Mutating a minibinder against an AMMECR1 domain-containing protein

The target is an AMMECR1 domain-containing protein, and the sequence used may be a single domain of it: MFTPQEKQYIQDLAYQSISHYFANGSPLEAPESNPSENLYKPGACFVTLTINGELRGCIGHTIPTQPLYLDIVENAFASAFSDIRFPPLSFEEFKQTEIEVSVLTEPKLLSFSSSEDFLNQLRPNIDGVIIQKGDNGATYLPQVWEDLPDKEEFLSSLCEKAGLLSDEWKSEGMKVLVYQVEKV

Its site spans a helical surface carrying E74, F77 and A78, a loop around I84 and R85, and a group of strands including C58 to G60 and G137 to T139, with K161 nearby.

The starting binder has 67 residues and meets the site with its second helix and a small sheet: SPFERLVRRLYREYRRDGNPAWLRLIRLALFFARRRGYDDMGRVELSGSVYRFYDEDGRLIEEIWFA

The two are predicted to dock like this:
């Protein structure tokens, strides 16, 4: 849970990570002002870039590997310039870009006895979902439920994103984790 | 270095099929190598929506997701 001041700092930091590159030609190494103690704690986030409501980049970590403030800097830059789905963000695009930071709770293994039980445990608009089978994996942030409110369509789409068959979520051997986000 | 060999390999893939995604992957690898000092980074794999970077001994160095 972040204070309003911390939320503003997080938003500004994500913006700085991208704007610094346009101004200086190199990535931001450290924030211009010190983060609060809460942002020094290990954390994981995704940074979502949209232009006119459409996805323009979204990179992140699912597990904390560094202090949250550094994860924000890293993922903001990567979302803008290193998301392989998109060309590097241009300055003209940046002027129209909205930036959203999603700070993740620790993903928890979802235990279920059947595919019906799996469906019943999912909470639309609340749960982010990670699926993994072998080396294949994908995640949807909770906001994706707005576009895919039907649980079966949500899971089928997520399987396809992972490079799996659309009905793979019904099969054995799939690992499922759930998490929530605080959006900033 | 292992990282130089990785970059050369990825660029060769770009030359072979013209897919600009290879250049974006090189950019991503350069970004992490610069920030985290992954000079030993020797392999990258894309599986679904996750990138995994490994050293030459097969140890996972970095795992990043696109959503």
């Amino acid at each position: 849970m972040f204070t309003p001041q911390e939320k503003q700092y997080i938003q500004d930091l994500a913006y700085q990570s991208i704007s610094h590159y346009f101004a200086n030609g190199s990535p931001l190494e450290a924030p211009e002002s010190n983060p609060s103690e809460n942002l020094y704690k290990p954390g994981a986030c995704f940074v979502t870039l949209t232009i006119n409501g459409e996805l323009r980049g979204c990179i992140g970590h699912t597990i904390p590997t560094q202090p949250l403030y550094l994860d924000i800097v890293e993922n903001a830059f990567a979302s803008a310039f290193s998301d392989i789905r998109f060309p590097p963000l241009s300055f003209e695009e940046f002027k129209q870009t909205e930036i959203e930071v999603s700070v993740l709770t620790e993903p928890k293994l979802l235990s279920f006895s059947s595919s019906e039980d799996f469906l019943n445990q999912l909470r639309p608009n609340i749960d982010g979902v990670i699926i993994q089978k072998g080396d294949n994996g994908a995640t949807y942030l909770p906001q994706v439920w707005e576009d895919l409110p039907d649980k079966e369509e949500f899971l089928s789409s997520l399987c396809e994103k992972a490079g799996l068959l659309s009905d793979e979520w019904k099969s054995e051997g799939m690992k499922v984790l759930v998490y929530q986000v605080e959006k900033v | 270095s292992p990282f130089e060999r990785l970059v050369r390999r990825l660029y060769r893939e770009y030359r072979r099929d013209g897919n600009p995604a290879w250049l974006r992957l090189i950019r991503l690898a350069l970004f992490f190598a610069r920030r985290r000092g992954y000079d030993d980074m020797g392999r990258v794999e894309l599986s679904g929506s996750v990138y995994r970077f490994y050293d030459e001994d097969g140890r996972l160095i970095e795992e990043i997701w696109f959503a």

Every structure and every effect on binding described here comes from computation, not from measurement. Each design is compared with the baseline, the best sequence up to that point. Mutations are always in the binder.

The first design is R27I/I64V. R27, on the second helix, hydrogen bonds to the target's F81 backbone and rests against P88, while I64, on the third strand, only grazes I59, G60 and H61. Predicted binding is essentially unchanged, and neither mutation is kept. I27 hardly reaches F81 and S82, but V64 settles against H61 and the binder's Y51 gains a hydrogen bond to the I84 backbone, so losses and gains may cancel.

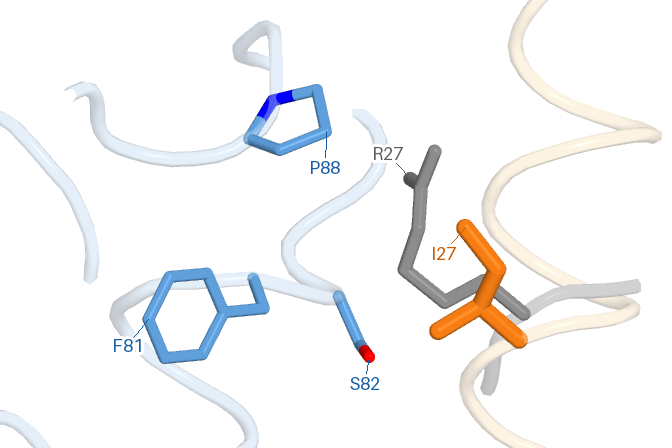
R27I beside target F81, S82 and P88, with the old side chain in gray, the new one in orange and target residues in blue. Here and below, any dashes link polar atoms that lie close in one sampled model; only those that persist from model to model count as bonds in the text.

R35N shortens a helix arginine that hydrogen bonds to the backbone of target L28. The design is predicted to bind about as well as the baseline and is set aside. N35 hydrogen bonds to target E74 instead, apparently an even trade.

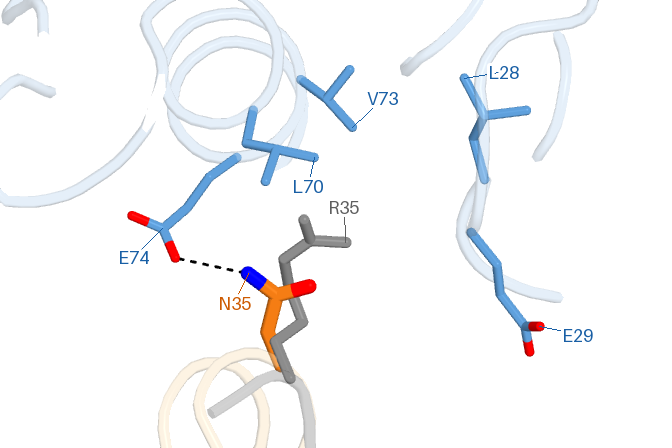
R35N with target L28, E29, L70, V73 and E74.

S49M changes the loop between the binder's first two strands. The serine pairs backbone to backbone with target G137, contacts A138 and K161, and hydrogen bonds to the K161 backbone. Predicted binding holds steady, and the serine stays. Methionine keeps the G137 pairing and adds contact with R85, which may make up for losing the bond to K161.

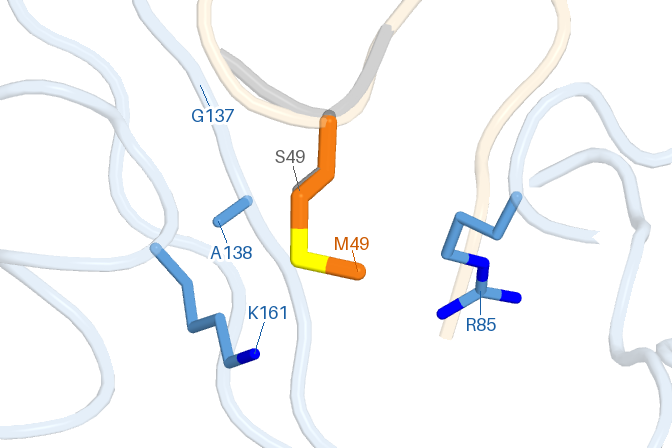
S49M among target R85, G137, A138 and K161.

E63D trims a third-strand glutamate that only brushes target H61. No real change in binding is predicted, so the baseline stands. Aspartate has the same charge and the same marginal contact, suggesting that this side chain contributes little.

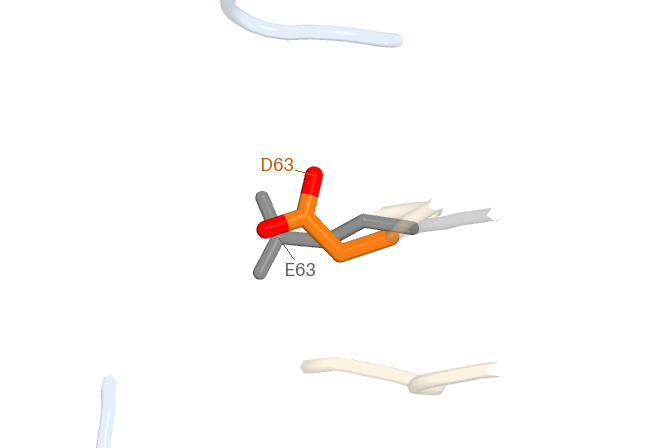
E63D, with no target residue near enough to be shown.

L28K/R36Q alters two helix positions. The binder's L28 lies against target S82, and R36 forms a salt bridge with E74 and a hydrogen bond to T65. The pair is predicted to weaken binding sharply and is dropped. The binder can no longer be placed reliably on the target, so its new contacts are unknown. Putting a charge at a hydrophobic contact and removing a salt bridge could each be costly.

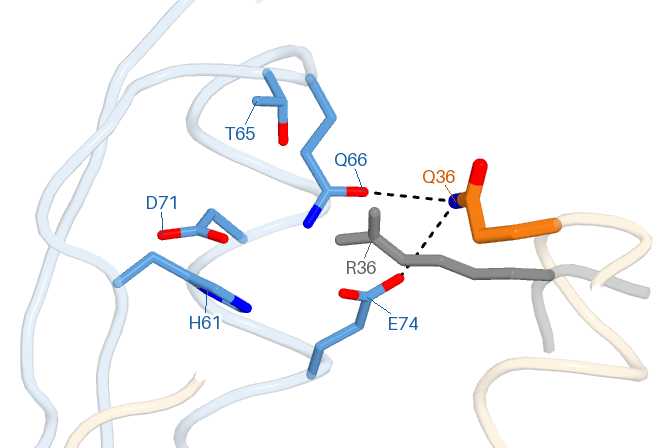
R36Q with target H61, T65, Q66, D71 and E74.

F31L/F66Y replaces two phenylalanines: F31 on the helix, against target P27, E74 and F77, and F66 on the third strand, against R85. Together they are predicted to strengthen binding, and this design becomes the baseline. L31 touches E74, F77 and A78, while Y66 reaches I84 as well as R85. The binder's R34, R35 and R36 also gain contacts, with P27, E74 and Q66 respectively. The smaller leucine may let the helix seat better, though the credit cannot be divided between the mutations.

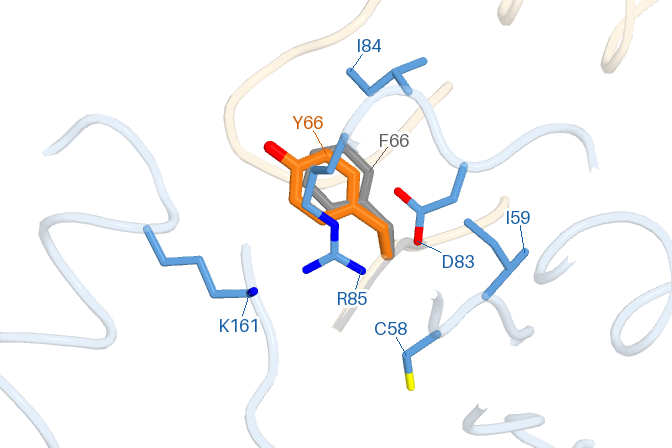
F66Y near target C58, I59, D83, I84, R85 and K161.

In R24H/G48A, the helix arginine being replaced lies along target I84 and F86 and hydrogen bonds to both backbones. The loop glycine just skims N136, G137 and K161 to G163. The prediction is weaker binding, and the baseline is retained. H24 bonds to the F81 and F86 backbones and touches much of that loop, and A48 meets A162. However, the binder loses R27's bond to F81, S47's contact with D135 and S49's pairing with G137. The new contacts seem to come at the expense of better ones.

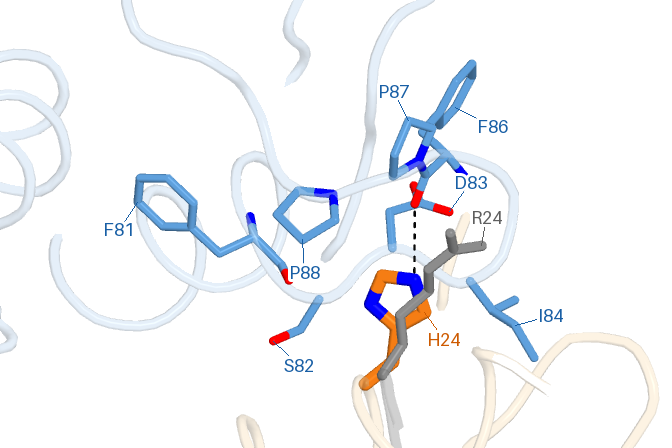
R24H against the target stretch from F81 to P88.

S49T adds a methyl group to the serine that pairs with target G137 and contacts A138 and K161. This is predicted to weaken binding greatly and is not kept. T49 still pairs with G137 and adds a hydrogen bond to its backbone, but loses the A138 contact and the bond to K161. The binder's Y51 also loses its bond to I84. Since the larger methionine is tolerated in the starting design, branching next to the backbone is a likelier problem than size.

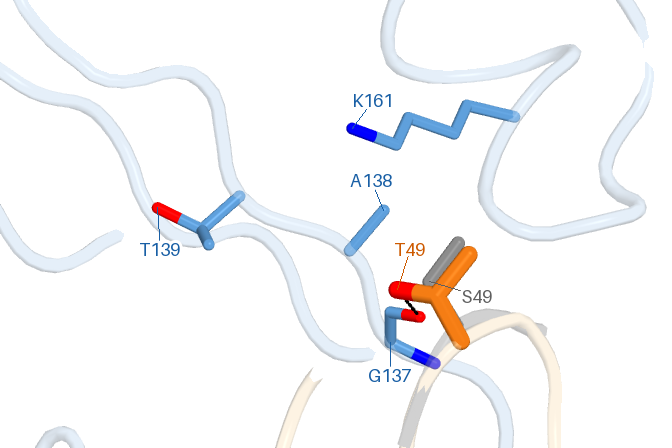
S49T with target G137, A138, T139 and K161.

R27Q/L31K changes neighbouring turns of the helix. R27 bonds to the target's F81 backbone and contacts F81 and S82, and L31 sits against E74, F77 and A78. Predicted binding falls steeply, so both mutations are discarded. Q27 has no consistent partner, and K31 only grazes E74. The pose shifts, with the binder's R24 losing its bonds to I84 and F86 and N19 taking them up. Lysine probably suits the nonpolar F77 and A78 poorly, even with an acid nearby.

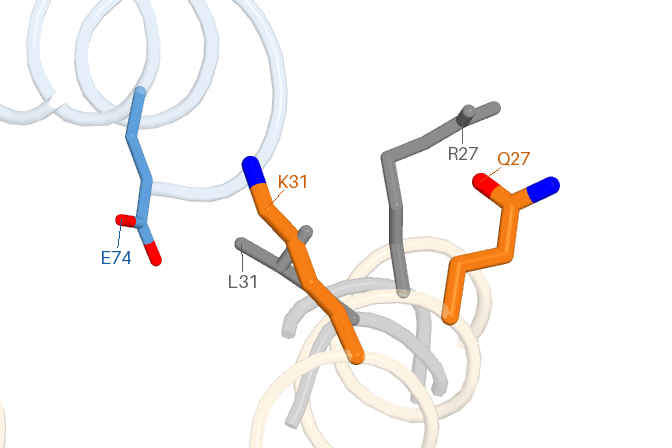
L31K and R27Q with target E74, the old binder superimposed on the new pose.

R34Q removes the charge from a helix residue that touches target P27 and forms a salt bridge with E29. The mutation is predicted to strengthen binding and joins the baseline. Q34 keeps the P27 contact and hydrogen bonds to E29. Farther along the helix, R27 gains contacts with target Y21 and F77, and R24 with S82. An exposed salt bridge is often worth little, and the shorter amide may allow a better fit while still satisfying E29.

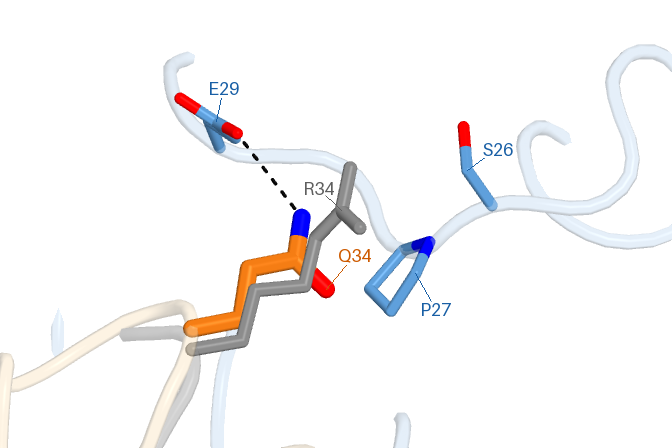
R34Q beside target S26, P27 and E29.

R24M/R36L puts hydrophobic residues in place of two helix arginines. R24 contacts target S82 and I84 and bonds to the F86 backbone, while R36 bonds to T65 and Q66 and pairs with E74. A large loss of binding is predicted, and the arginines stay. M24 touches S82 and P88 without a hydrogen bond, L36 finds no lasting contact, and Q34 loses P27 and E29. Long hydrogen bond donors probably anchor these ends of the helix, although neither position is tested alone.

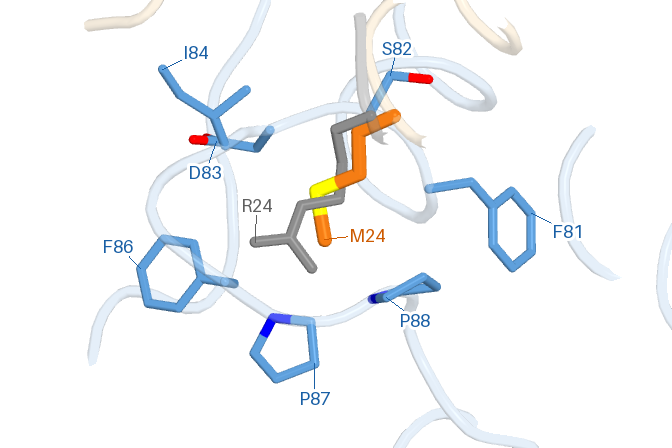
R24M with target F81 to I84 and F86 to P88.

R35L/E62I also exchanges charged residues for hydrophobic ones. In this baseline, R35 bonds to the backbones of target L28, E29 and L70 and touches V73 and E74, and E62, on the third strand, bonds to H61. Stronger binding is predicted, and both mutations are carried forward. L35 lies against E29 and E74, I62 only brushes H61, and R36 loses its bond to Q66. These contacts do not explain the gain. One possibility is that the old charges cost more to shield from water than their hydrogen bonds repaid.

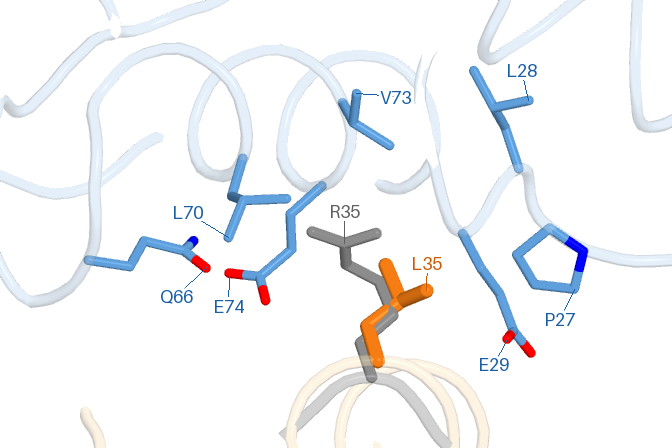
R35L among target P27, L28, E29, Q66, L70, V73 and E74.

L31Y/Q34E revisits the middle of the helix, where L31 contacts target P27, E74, F77 and A78, and Q34 touches P27 and bonds to E29. The design is predicted to weaken binding severely and is set aside. Y31 no longer reaches A78, and E34 loses E29 and nearly leaves P27. L35 also loses E74, and R36 loses T65 and Q66. The bulky ring may lift the helix, and the new acid may be repelled by E29.

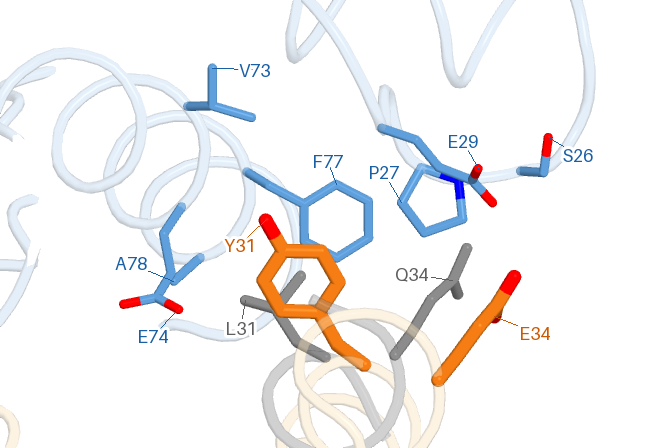
L31Y and Q34E with target S26, P27, E29, V73, E74, F77 and A78.

W65F shrinks the third-strand tryptophan, which sits among target F46, T62, I130, Q132 and G137 to T139 and pairs backbone to backbone with G60. It is predicted to weaken binding, so tryptophan remains. F65 preserves the pairing but falls short of I130, Q132 and G137. The pocket appears to need the larger double ring to fill it.

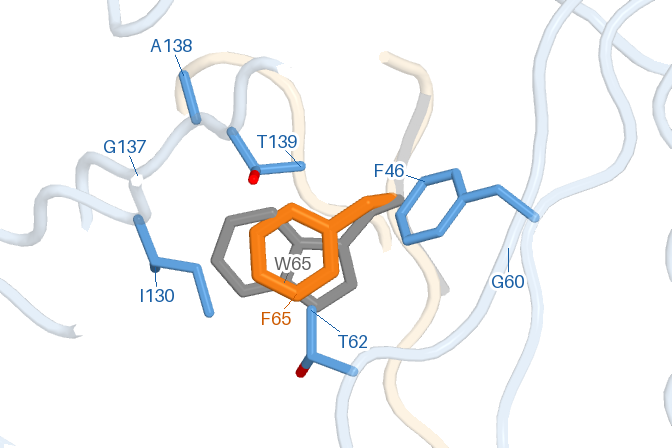
W65F among target F46, G60, T62, I130 and G137 to T139.

L35I/Y66N changes the leucine against target E29 and E74 and the tyrosine against I84, R85 and K161. Predicted binding is much weaker, and neither mutation is adopted. I35 makes only glancing contact with P27, L28 and E74. N66 keeps R85 and hydrogen bonds to K161, but loses I84. A small amide probably cannot replace the ring's broad surface, and isoleucine's early branch may fit the helix less well.

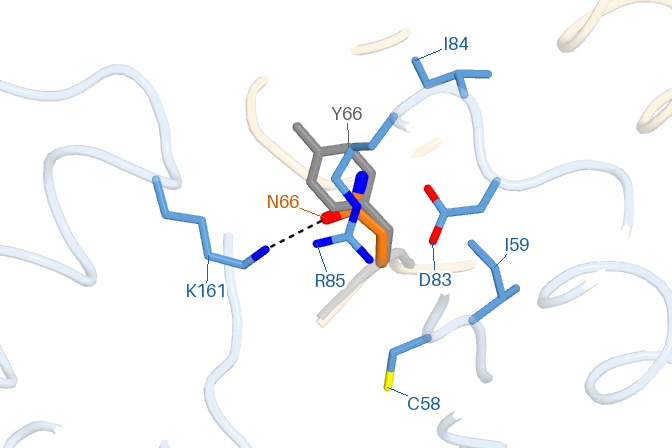
Y66N near target C58, I59, D83, I84, R85 and K161.

S49D puts an acid in place of the loop serine that pairs with target G137, touches A138 and bonds to the K161 backbone. The result is predicted to weaken binding, and serine is retained. D49 keeps the pairing and forms a salt bridge with K161 in place of the backbone bond, while W65 loses Q132 and A21 loses I84. The salt bridge may not repay the cost of partly burying a charge.

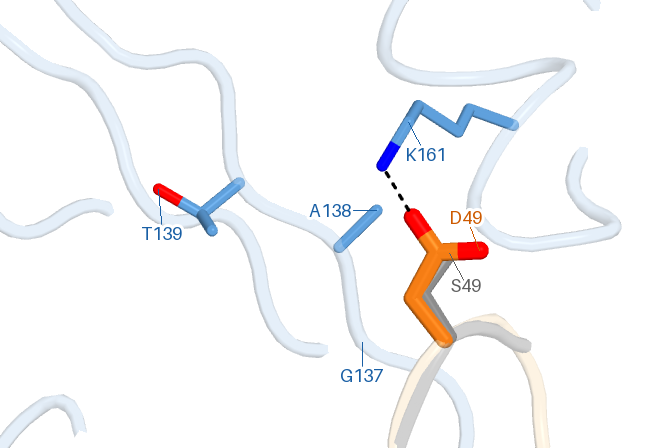
S49D with target G137, A138, T139 and K161.

L46R/G48M enlarges two residues with little direct contact: L46, on the first strand, grazes target I84, and G48 skims N136, G137 and K161 to G163. The pair is predicted to weaken binding drastically and is dropped. R46 reaches I84, but M48 ends up only faintly touching R85, and the helix loses contacts with E74, F81 and I84. The glycine's spot may have no room for a side chain, which would also fit the design containing G48A, though both include a second mutation.

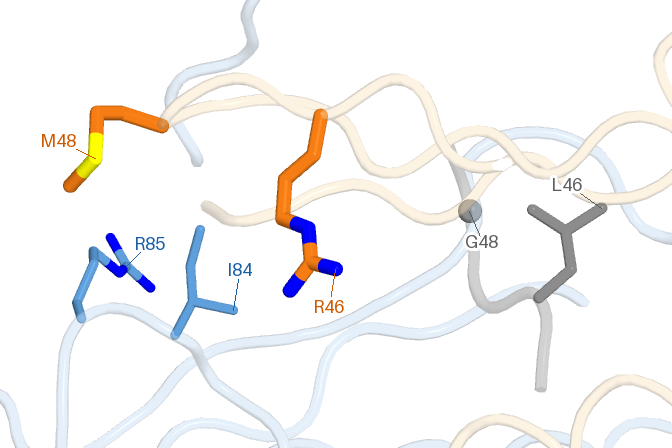
G48M and L46R with target I84 and R85, the old binder superimposed on the new pose.

The best design overall carries F31L/R34Q/R35L/E62I/F66Y. It is predicted to bind far more strongly than the starting binder, with a confidently modelled interface. Its sequence is: SPFERLVRRLYREYRRDGNPAWLRLIRLALLFAQLRGYDDMGRVELSGSVYRFYDEDGRLIIEIWYA

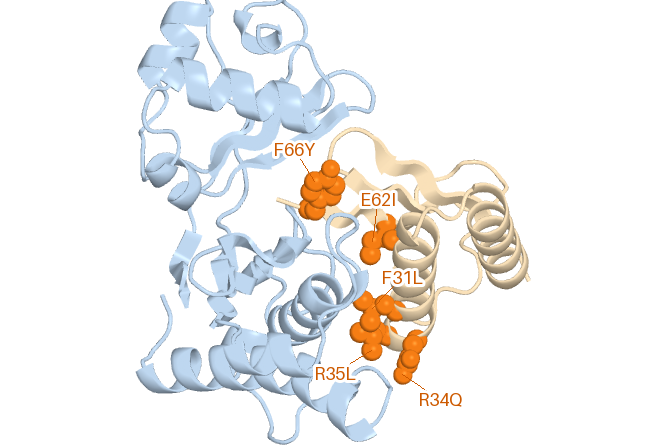
The whole final complex, with the target in pale blue, the binder in pale orange and the mutated side chains as orange spheres.

The predictions favor a binder that holds this target with both a helix and a strand. On the strand, W65 fills the pocket lined by target F46, I130 and Q132, an aromatic ring at 66 covers I84 and R85, and the backbones of residues 65 and 67 pair with G60 and C58. On the helix, the favored pattern is leucine at 28 against S82, leucine at 31 against F77 and A78, leucine at 35 against E29 and E74, and a neutral glutamine at 34 bonding to E29. Arginines flank these, with R24 bonding to the I84 and F86 backbones and R36 reaching T65 and E74. Apart from those for W65 and Q34, these side-chain preferences rest on paired mutations or retained contacts and are less certain.

The loop beside target G137 and K161 is predicted to do best with glycine at 48 and an uncharged residue at 49 that does not branch next to the backbone, such as serine. The predictions argue against shrinking the aromatics at 65 and 66, putting lysine or tyrosine at 31, placing an acid next to E29, and removing the arginines at 24 and 36. They also give little reason to pursue salt bridges for their own sake: giving one up at 34 helps, and adding one at 49 does not.